An asparagine stood out at this site on the toxin CcdB from Rhodobacterales, a polar residue in a loop bordered by leucines and a phenylalanine. The binder modelled against it was a helical miniprotein of 72 residues. All structures were computed, and every gain or loss in binding is a prediction rather than a measurement.

Target sequence: MVRQFDVYQLRSRAYVLVLRNDLLEEFPLIPVASLEPLDTPYAAIRGLQPEIELGDLRLRLAPHVLATALPSELDTHIGNVPEHRDAIVRAFDVLLAGV

Starting binder, the initial lead: NEEEEDRAEVYAELGKLFDEMIEVVEKIDSPEDAIILKVLFIRLMMDADPNDPAYQEKKEDFKKFIEKIKSQ

Predicted complex (target, then binder):
């Protein structure tokens, strides 16, 4: 079952973060945000693109790179990062404030 | 049970709001407005709790933006 803040690797090798609240587990589409390699160019705006640690992986959230996934597209489960909830929620708030 | 009632309420609300979003999508010709609309709806999906005042506030933010799009 796909859970909020799951991290999946897609067949393309890209990493995505599941955003959908667990109450919506049967909602037909799953909103995801991109998790990027740390060497990806990014806007150095405080709080906008937090680092997400998952085991030995260190990735950067891109809250402006969004997609909708079907469950079949979420290929490889990497882990779950509920400890990053506050940083993730803040990143979307920063994005909406226009910085 | 309360969890099942909360789920049903959220599904009904988000389903209605999703339909409203679809009705205005063709009117959006600004890349910025398209991103804002998507992020506002995703925030509702992230913190979907009908008993949380913050959810109600985010729902109002979404509705206000929909009305903005309709009025342009």
């Amino acid at each position: 079952m796909v859970r909020q803040f799951d991290v999946y690797q897609l067949r393309s090798r890209a990493y995505v973060l599941v955003l959908r609240n667990d109450l919506l587990e049967e909602f037909p589409l799953i909103p995801v945000a991109s998790l990027e390699p740390l060497d990806t160019p990014y806007a150095a705006i405080r709080g906008l693109q937090p680092e997400i640690e998952l085991g030995d992986l260190r990735l950067r959230l891109a809250p402006h790179v969004l997609a909708t996934a079907l469950p079949s597209e979420l290929d490889t489960h990497i882990g779950n990062v509920p400890e990053h909830r506050d940083a993730i929620v803040r990143a979307f708030d920063v994005l909406l404030a226009g910085v | 049970n309360e969890e099942e009632e909360d789920r049903a309420e959220v599904y009904a609300e988000l389903g209605k709001l999703f339909d409203e979003m679809i009705e205005v999508v063709e009117k959006i010709d600004s890349p910025e407005d398209a991103i804002i609309l998507k992020v506002l709806f995703i925030r509702l999906m992230m913190d979907a709790d009908p008993n949380d005042p913050a959810y109600q506030e985010k729902k109002e933010d979404f509705k206000k933006f929909i009305e903005k799009i309709k009025s342009q």

That asparagine was target Asn21. The binder's first helix lay along the target loop from Leu24 to Phe27, while its second reached Asn21 and the target helix bearing Phe92 and Leu96. Below, edited residues belong to the binder and their contact partners to the target.

## Candidate 1: positions 45 and 48

The edits were methionine 45 to serine and alanine 48 to valine. Met45, in the second helix, touched Leu24, Phe27 and Pro31 and shared a backbone hydrogen bond with Asn21. Ala48, in the following loop, sat against Asn21 and Leu24.

The candidate underperformed the current lead in silico, with no reliable pose. Serine may have left a hydrophobic hollow unfilled, or valine crowded the target loop.

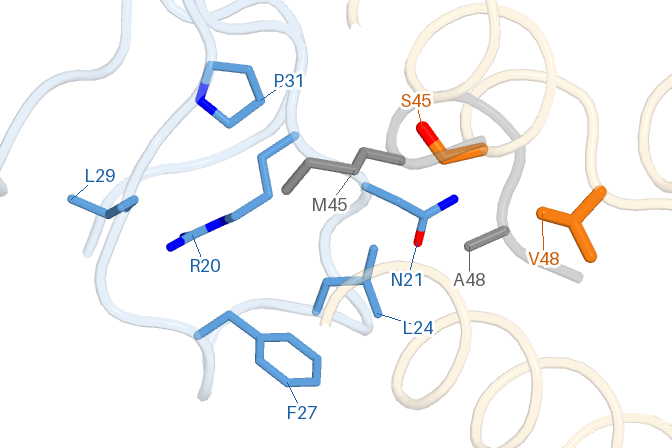
Methionine 45 to serine and alanine 48 to valine near Asn21, Leu24 and Phe27, with old side chains gray, new ones orange and target residues blue. Each close-up shows one of several predicted models, with close polar atoms joined by dashes; the text follows the consensus of the predictions, so the two can differ.

## Candidate 2: positions 11 and 42

Tyrosine 11 to aspartate came with isoleucine 42 to lysine. Tyr11, in the first helix, touched Leu24 and Glu26 and hydrogen-bonded to the backbone of Glu26 and Phe27. Ile42 met Leu19, Pro31 and Leu66.

In silico the pair underperformed, and its placement was uncertain. Aspartate could have repelled Glu26, while lysine brought charge to a nonpolar patch.

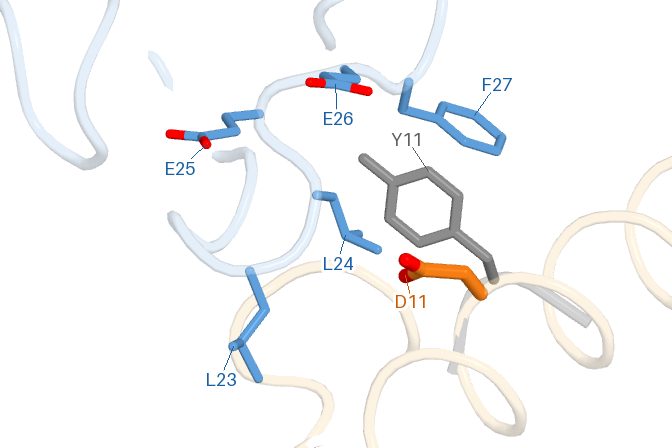
Tyrosine 11 to aspartate near Leu24, Glu26 and Phe27, overlaid on the earlier pose.

## Candidate 3: positions 46 and 48

This candidate combined methionine 46 to arginine with alanine 48 to glycine. Met46 lay among Leu19, Val89 and Phe92, its backbone hydrogen-bonded to Gln4 and Asn21. Ala48 bordered Asn21 and Leu24.

It underperformed in silico and could not be placed dependably. Burying arginine was probably costly, and glycine may have loosened the binder's loop.

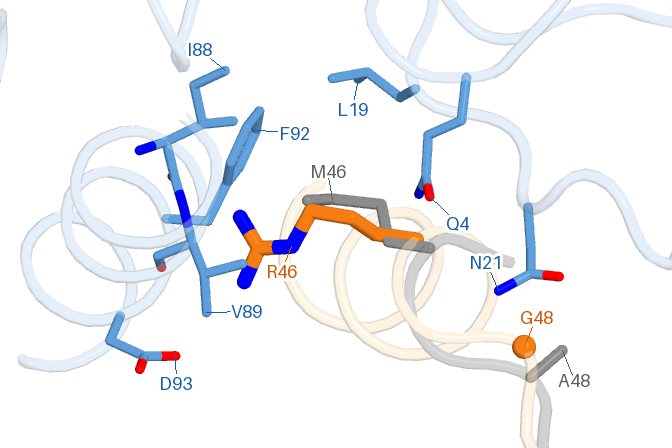
Methionine 46 to arginine and alanine 48 to glycine near Leu19, Asn21 and Phe92, overlaid on the earlier pose.

## Candidate 4: positions 38 and 45

Lysine 38 to serine shortened a side chain resting on Leu66, and methionine 45 to alanine shortened the one reaching Leu24, Phe27 and Pro31.

The result underperformed in silico, without a trustworthy pose. Together with the earlier serine, this suggested that position 45 needed nonpolar bulk, although neither edit came alone.

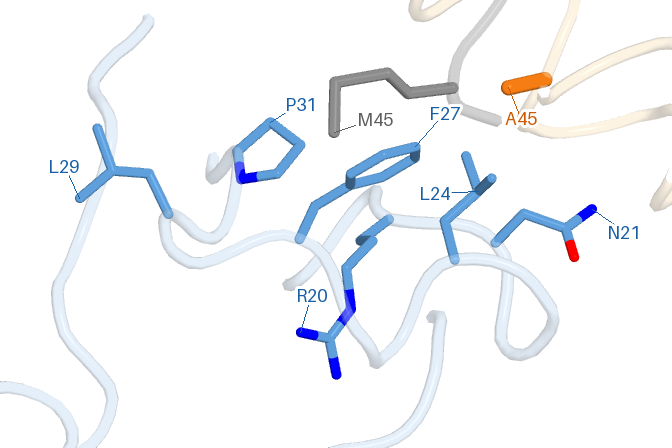
Methionine 45 to alanine near Leu24, Phe27 and Pro31.

## Candidate 5: positions 7 and 48

Arginine 7 to glutamine replaced the first helix's salt-bridge partner for Glu25. Alanine 48 to methionine lengthened the residue beside Asn21 and Leu24.

The current lead outperformed this candidate in silico, and no clear binding arrangement emerged. Lost charge pairing or crowding at the loop could have been responsible.

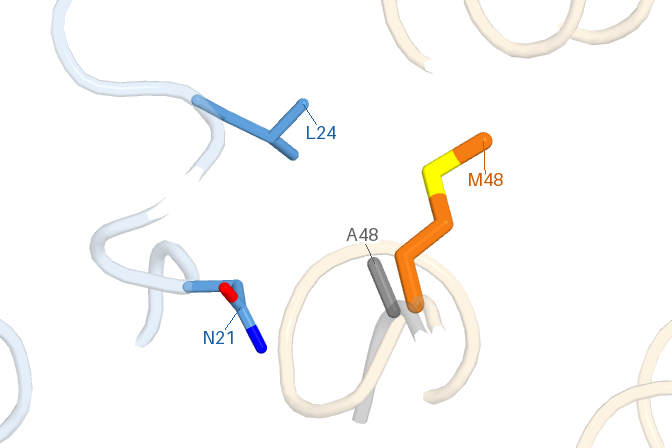
Alanine 48 to methionine beside Asn21 and Leu24.

## Candidate 6: positions 43, 47 and 48

The edits were arginine 43 to methionine, aspartate 47 to glutamate and alanine 48 to leucine. Arg43 paired with Asp93 and touched Leu96, Asp47 paired with Arg85, and Ala48 adjoined Asn21 and Leu24.

They underperformed in silico, leaving the pose unresolved. Methionine could not preserve the salt bridge, and leucine may have been too large.

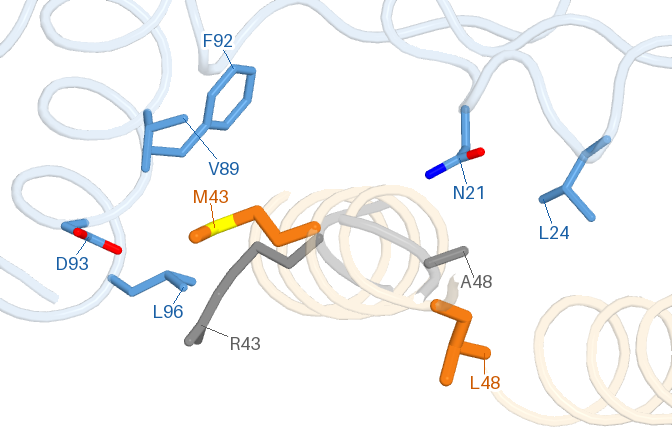
Arginine 43 to methionine and alanine 48 to leucine near Asn21, Leu24, Asp93 and Leu96.

## Candidate 7: positions 46 and 47

Methionine 46 to tyrosine placed a ring where the old chain had met Leu19, Val89 and Phe92. Aspartate 47 to asparagine neutralized the partner of Arg85.

This design underperformed in silico and lacked a convincing pose. A rigid, hydroxyl-tipped ring perhaps fitted less well than flexible methionine, though the lost charge may also have mattered.

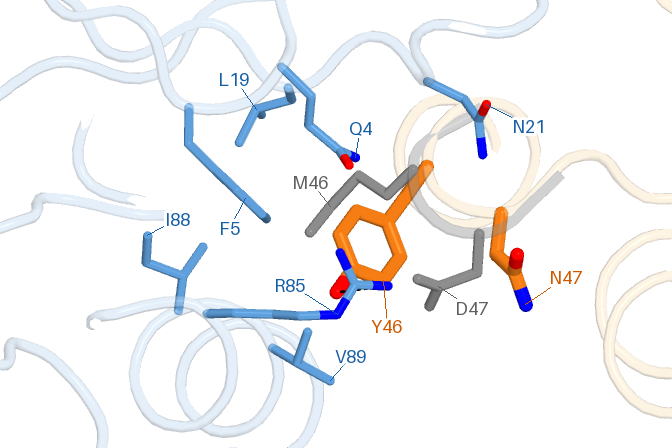
Methionine 46 to tyrosine and aspartate 47 to asparagine near Leu19, Asn21, Arg85 and Val89.

## Candidate 8: positions 11 and 36

Tyrosine 11 to leucine was paired with isoleucine 36 to phenylalanine. Tyr11 had touched Leu24 and Glu26 and hydrogen-bonded to the loop backbone, while Ile36, in the second helix, only grazed Leu96.

The candidate roughly matched the current lead in silico and was not adopted. Leu11 touched Leu24, Glu26 and Phe27 without the hydrogen bonds, Phe36 rested on Leu96, and binder Arg7 reached Leu23. Added nonpolar contact may have offset the lost bonds.

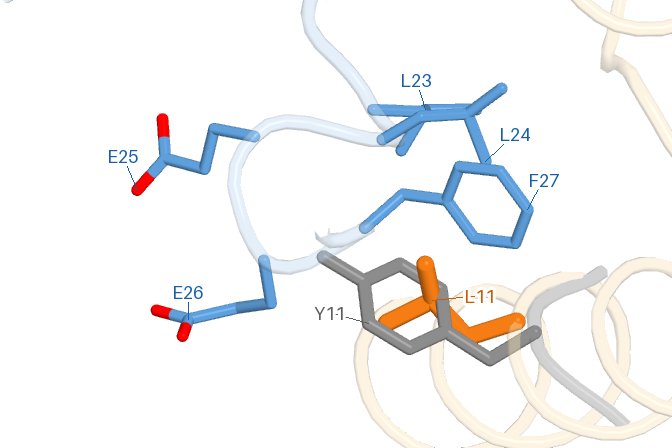
Tyrosine 11 to leucine near Leu24, Glu26 and Phe27.

## Candidate 9: positions 47 and 48

Aspartate 47 to proline and alanine 48 to leucine altered the end of the second helix, which had contacted Arg85, Asn21 and Leu24.

The pair underperformed in silico, with no settled pose. Proline may have distorted the backbone that met Asn21, and leucine may have crowded it.

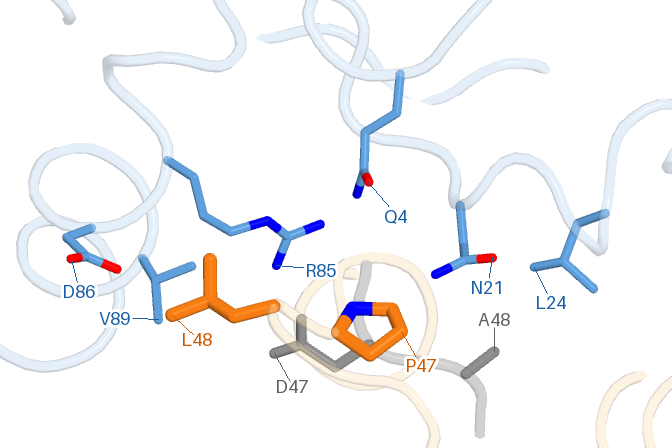
Aspartate 47 to proline and alanine 48 to leucine near Asn21, Leu24 and Arg85, overlaid on the earlier pose.

## Candidate 10: positions 42 and 48

Isoleucine 42 to glutamine changed the residue facing Leu19, Pro31 and Leu66. It accompanied alanine 48 to leucine, beside Asn21 and Leu24.

Underperforming in silico, the candidate had no credible placement. Glutamine's amide probably suited the nonpolar patch poorly. Both larger and smaller replacements for Ala48 had also fared badly, but always alongside other edits.

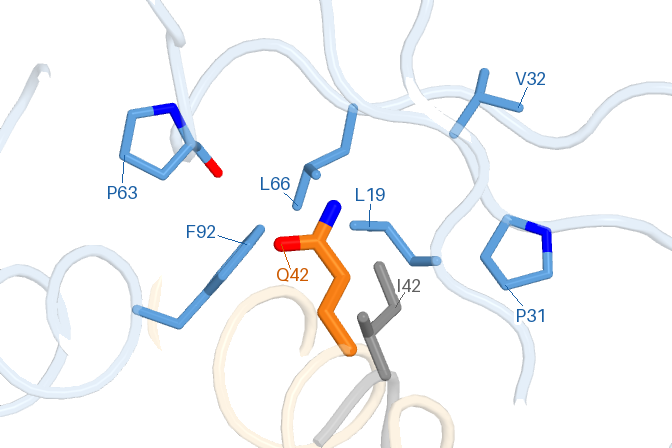
Isoleucine 42 to glutamine near Leu19, Pro31 and Leu66, overlaid on the earlier pose.

## Candidate 11: positions 14 and 39

Leucine 14 to phenylalanine enlarged a first-helix residue touching Leu24. Valine 39 to alanine trimmed a second-helix residue touching Leu96.

The pair outperformed the current lead in silico by a wide margin and replaced it. Phe14 spanned Leu24 and Phe27, and Ala39 met both Phe92 and Leu96. Binder Ile35, Ile36 and Ile42 gained His64, Leu96 and Phe92 respectively, while Lys38 lost Leu66. The ring plausibly covered more of the loop as alanine let the helix settle closer, but their contributions could not be separated.

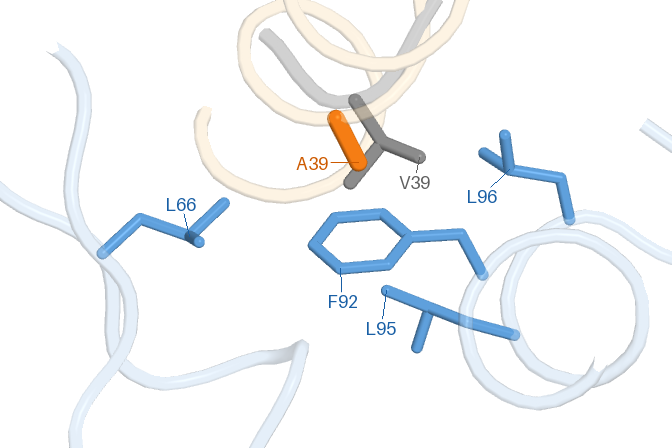
Valine 39 to alanine near Phe92 and Leu96.

## Candidate 12: positions 11, 36 and 65

The edits were tyrosine 11 to phenylalanine, isoleucine 36 to leucine and phenylalanine 65 to leucine. In the current lead, Tyr11 touched Glu26, Phe27 and Pro28, Ile36 touched Leu96 and Val99, and Phe65 reached Val99 from the third helix.

The candidate underperformed heavily in silico. Phe11 lost Pro28 and Leu65 had no lasting target contact, although Leu36 kept its partners and binder Phe18 gained Phe27. Losses at both edges of the interface may have added up.

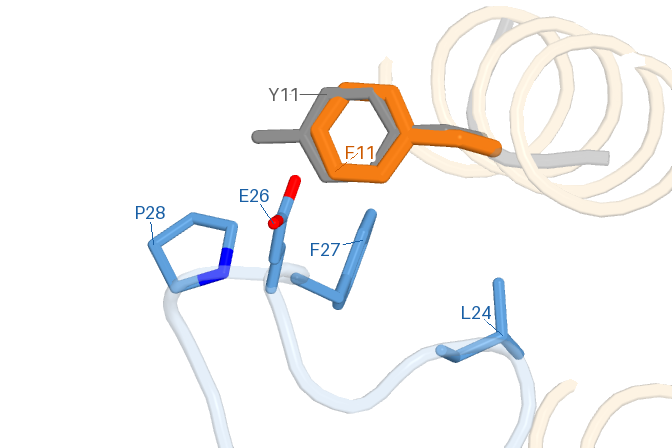
Tyrosine 11 to phenylalanine near Glu26, Phe27 and Pro28.

## Candidate 13: positions 10 and 65

Valine 10 to phenylalanine enlarged a first-helix contact with Leu24, and phenylalanine 65 to isoleucine changed the contact with Val99.

In silico, this underperformed by a large margin. Phe10 still met Leu24, but Ile65 no longer held the target. Despite some new contacts, binder Ile36 and Ala39 lost Leu96, and Met45 lost its hydrogen bond to Asn21. The second helix may have shifted, pushed by the new ring or less supported without the old one.

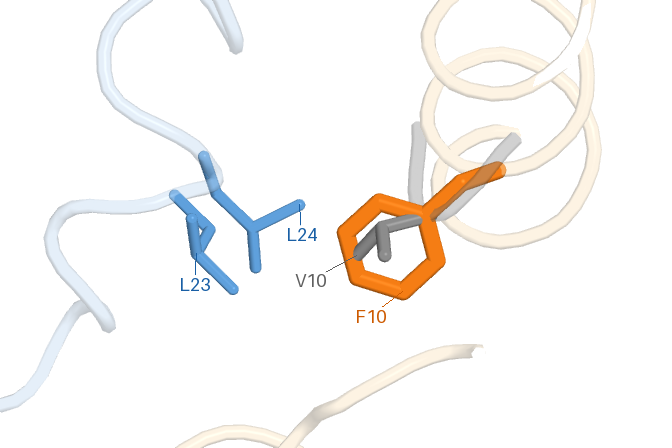
Valine 10 to phenylalanine near Leu23 and Leu24.

## Candidate 14: positions 15, 18 and 36

Glycine 15 to arginine and phenylalanine 18 to valine, in the first helix, joined isoleucine 36 to phenylalanine. Gly15 had brushed Phe27, Phe18 touched Leu29, and Ile36 touched Leu96 and Val99.

The trio underperformed in silico. Arg15 only skimmed Phe27, Val18 traded Leu29 for Phe27, and Phe36 retained just a faint contact with Leu96. Phenylalanine had been tolerated at 36 earlier, so any misfit probably depended on its surroundings.

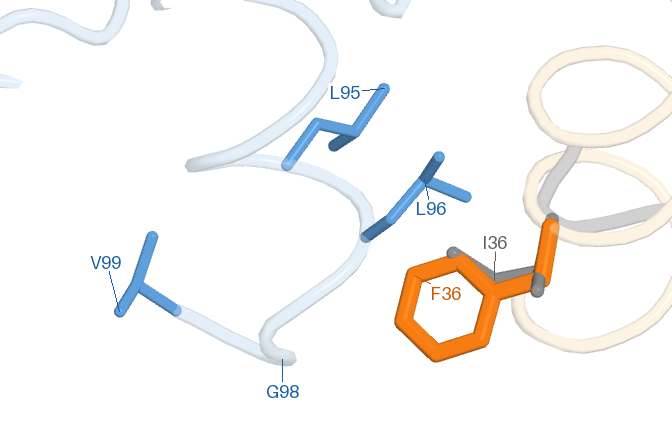
Isoleucine 36 to phenylalanine near Leu96 and Val99.

## Candidate 15: positions 10, 15 and 18

This candidate carried valine 10 to leucine, glycine 15 to serine and phenylalanine 18 to tyrosine. The old residues had touched Leu24, Phe27 (lightly) and Leu29 respectively.

It outperformed the current lead in silico, and all three edits were carried forward. Leu10 reached Leu23 as well as Leu24, Ser15 stayed marginal, Tyr18 kept Leu29, and binder Glu3 gained Leu23. Binder Met45 and Asp47 lost hydrogen bonds to Asn21, and Asp47 lost its salt bridge with Arg85. Broader loop coverage, or a steadier helix without glycine, may have outweighed those losses.

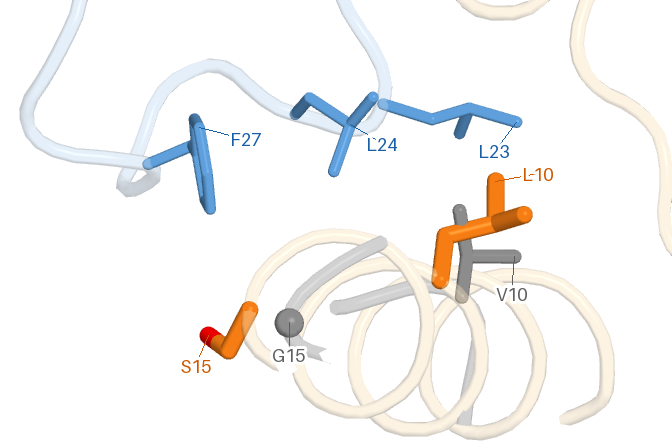
Valine 10 to leucine and glycine 15 to serine near Leu23, Leu24 and Phe27.

## Candidate 16: positions 42 and 47

The edits were isoleucine 42 to glutamate and aspartate 47 to glutamate. Ile42 sat among Leu19, Pro31, Leu66 and Phe92, while Asp47 now only brushed Asn21 and Arg85.

The design underperformed sharply in silico. Glu42 lost Phe92 but remained among the other nonpolar residues, and Glu47 touched Val89 near the like-charged Asp93. Binder Leu10 lost Leu24, and Ile36 lost Leu96. Burying charge at 42 seemed the likelier cost, consistent with the lysine and glutamine results.

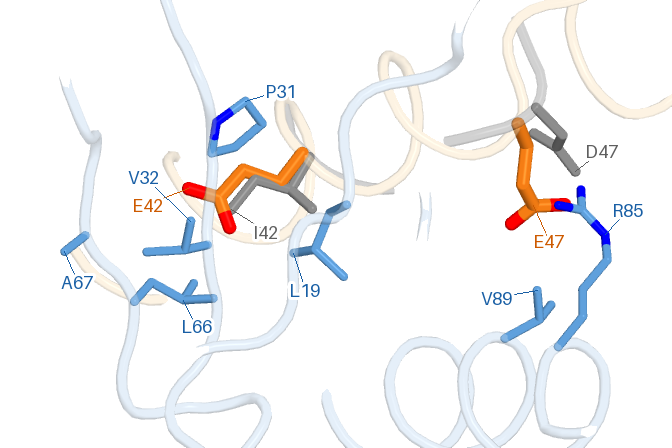
Isoleucine 42 to glutamate and aspartate 47 to glutamate near Leu19, Pro31, Leu66 and Val89.

## Candidate 17: positions 7, 39 and 47

Arginine 7 to tyrosine, alanine 39 to serine and aspartate 47 to phenylalanine came together. Arg7 had paired with Glu25, touched Leu23 and hydrogen-bonded to the Asp22 backbone. Ala39 met Phe92 and Leu96, and Asp47 grazed Asn21 and Arg85.

The candidate underperformed severely in silico, and no dependable pose remained. Losing arginine's charge or putting a hydroxyl against nonpolar residues could each have contributed.

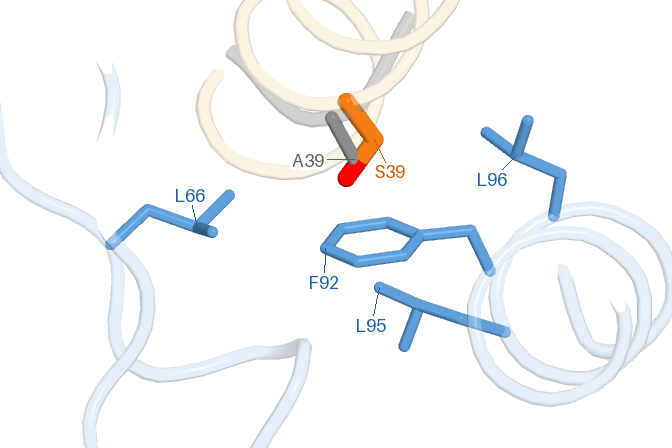
Alanine 39 to serine near Phe92 and Leu96.

## Candidate 18: positions 35 and 47

Isoleucine 35 to methionine lengthened the second-helix residue touching His64. Aspartate 47 to glutamate extended the one lightly touching Asn21 and Arg85.

The pair outperformed the current lead in silico and was kept. Met35 bridged His64 and Leu95, and Glu47 again touched Val89 near Asp93. Binder Lys38, Phe41 and Arg43 gained Leu66, Leu29 and Phe92 respectively, while Leu10 lost Leu24, Tyr11 lost Pro28 and Ile36 lost Leu96. Methionine's reach plausibly helped, though it was not tested alone. Glu47's presence here pointed further to Glu42 as the trouble in candidate 16.

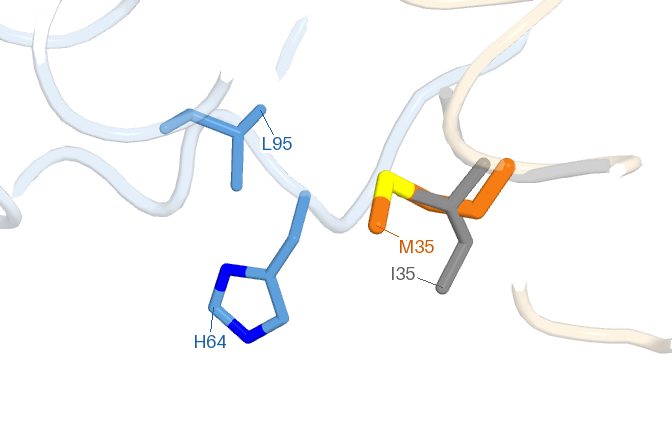
Isoleucine 35 to methionine near His64 and Leu95.

## The design and the site

Candidate 18 was the best overall and far outperformed the start in silico, with a confidently predicted interface. It carried binder Leu10, Phe14, Ser15, Tyr18, Met35, Ala39 and Glu47 as its edits.

Final sequence: NEEEEDRAELYAEFSKLYDEMIEVVEKIDSPEDAMILKALFIRLMMEADPNDPAYQEKKEDFKKFIEKIKSQ

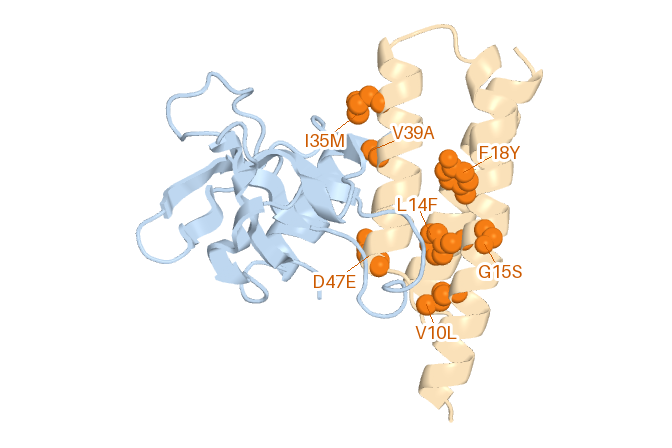
The final complex, with the target pale blue, the binder pale orange and side chains that differ from the start as orange spheres.

The predictions favored a nonpolar center on the binder's second helix: Ile42 against target Leu19, Pro31 and Leu66, Met45 against Leu24, Phe27 and Pro31, and Met46 against Val89 and Phe92. Small alanines suited position 39, facing Leu96, and position 48. In the final model, the backbone at 45, 46 and 48 hydrogen-bonded to target Asn21.

Around that center, they favored binder Leu10 and aromatic rings at 14 and 18 along the target loop, a long nonpolar chain at 35 toward Leu95, and Phe65 against Val99. Binder Arg7 and Arg43 complemented target Glu25 and Asp93, whereas the salt bridge to Arg85 appeared dispensable.

Since edits always came in groups, each preference remained an inference. The predictions argued against polar or charged side chains at 42, shortening Met45, arginine or tyrosine at 46, replacing Ala48, shrinking Phe65 and removing either arginine.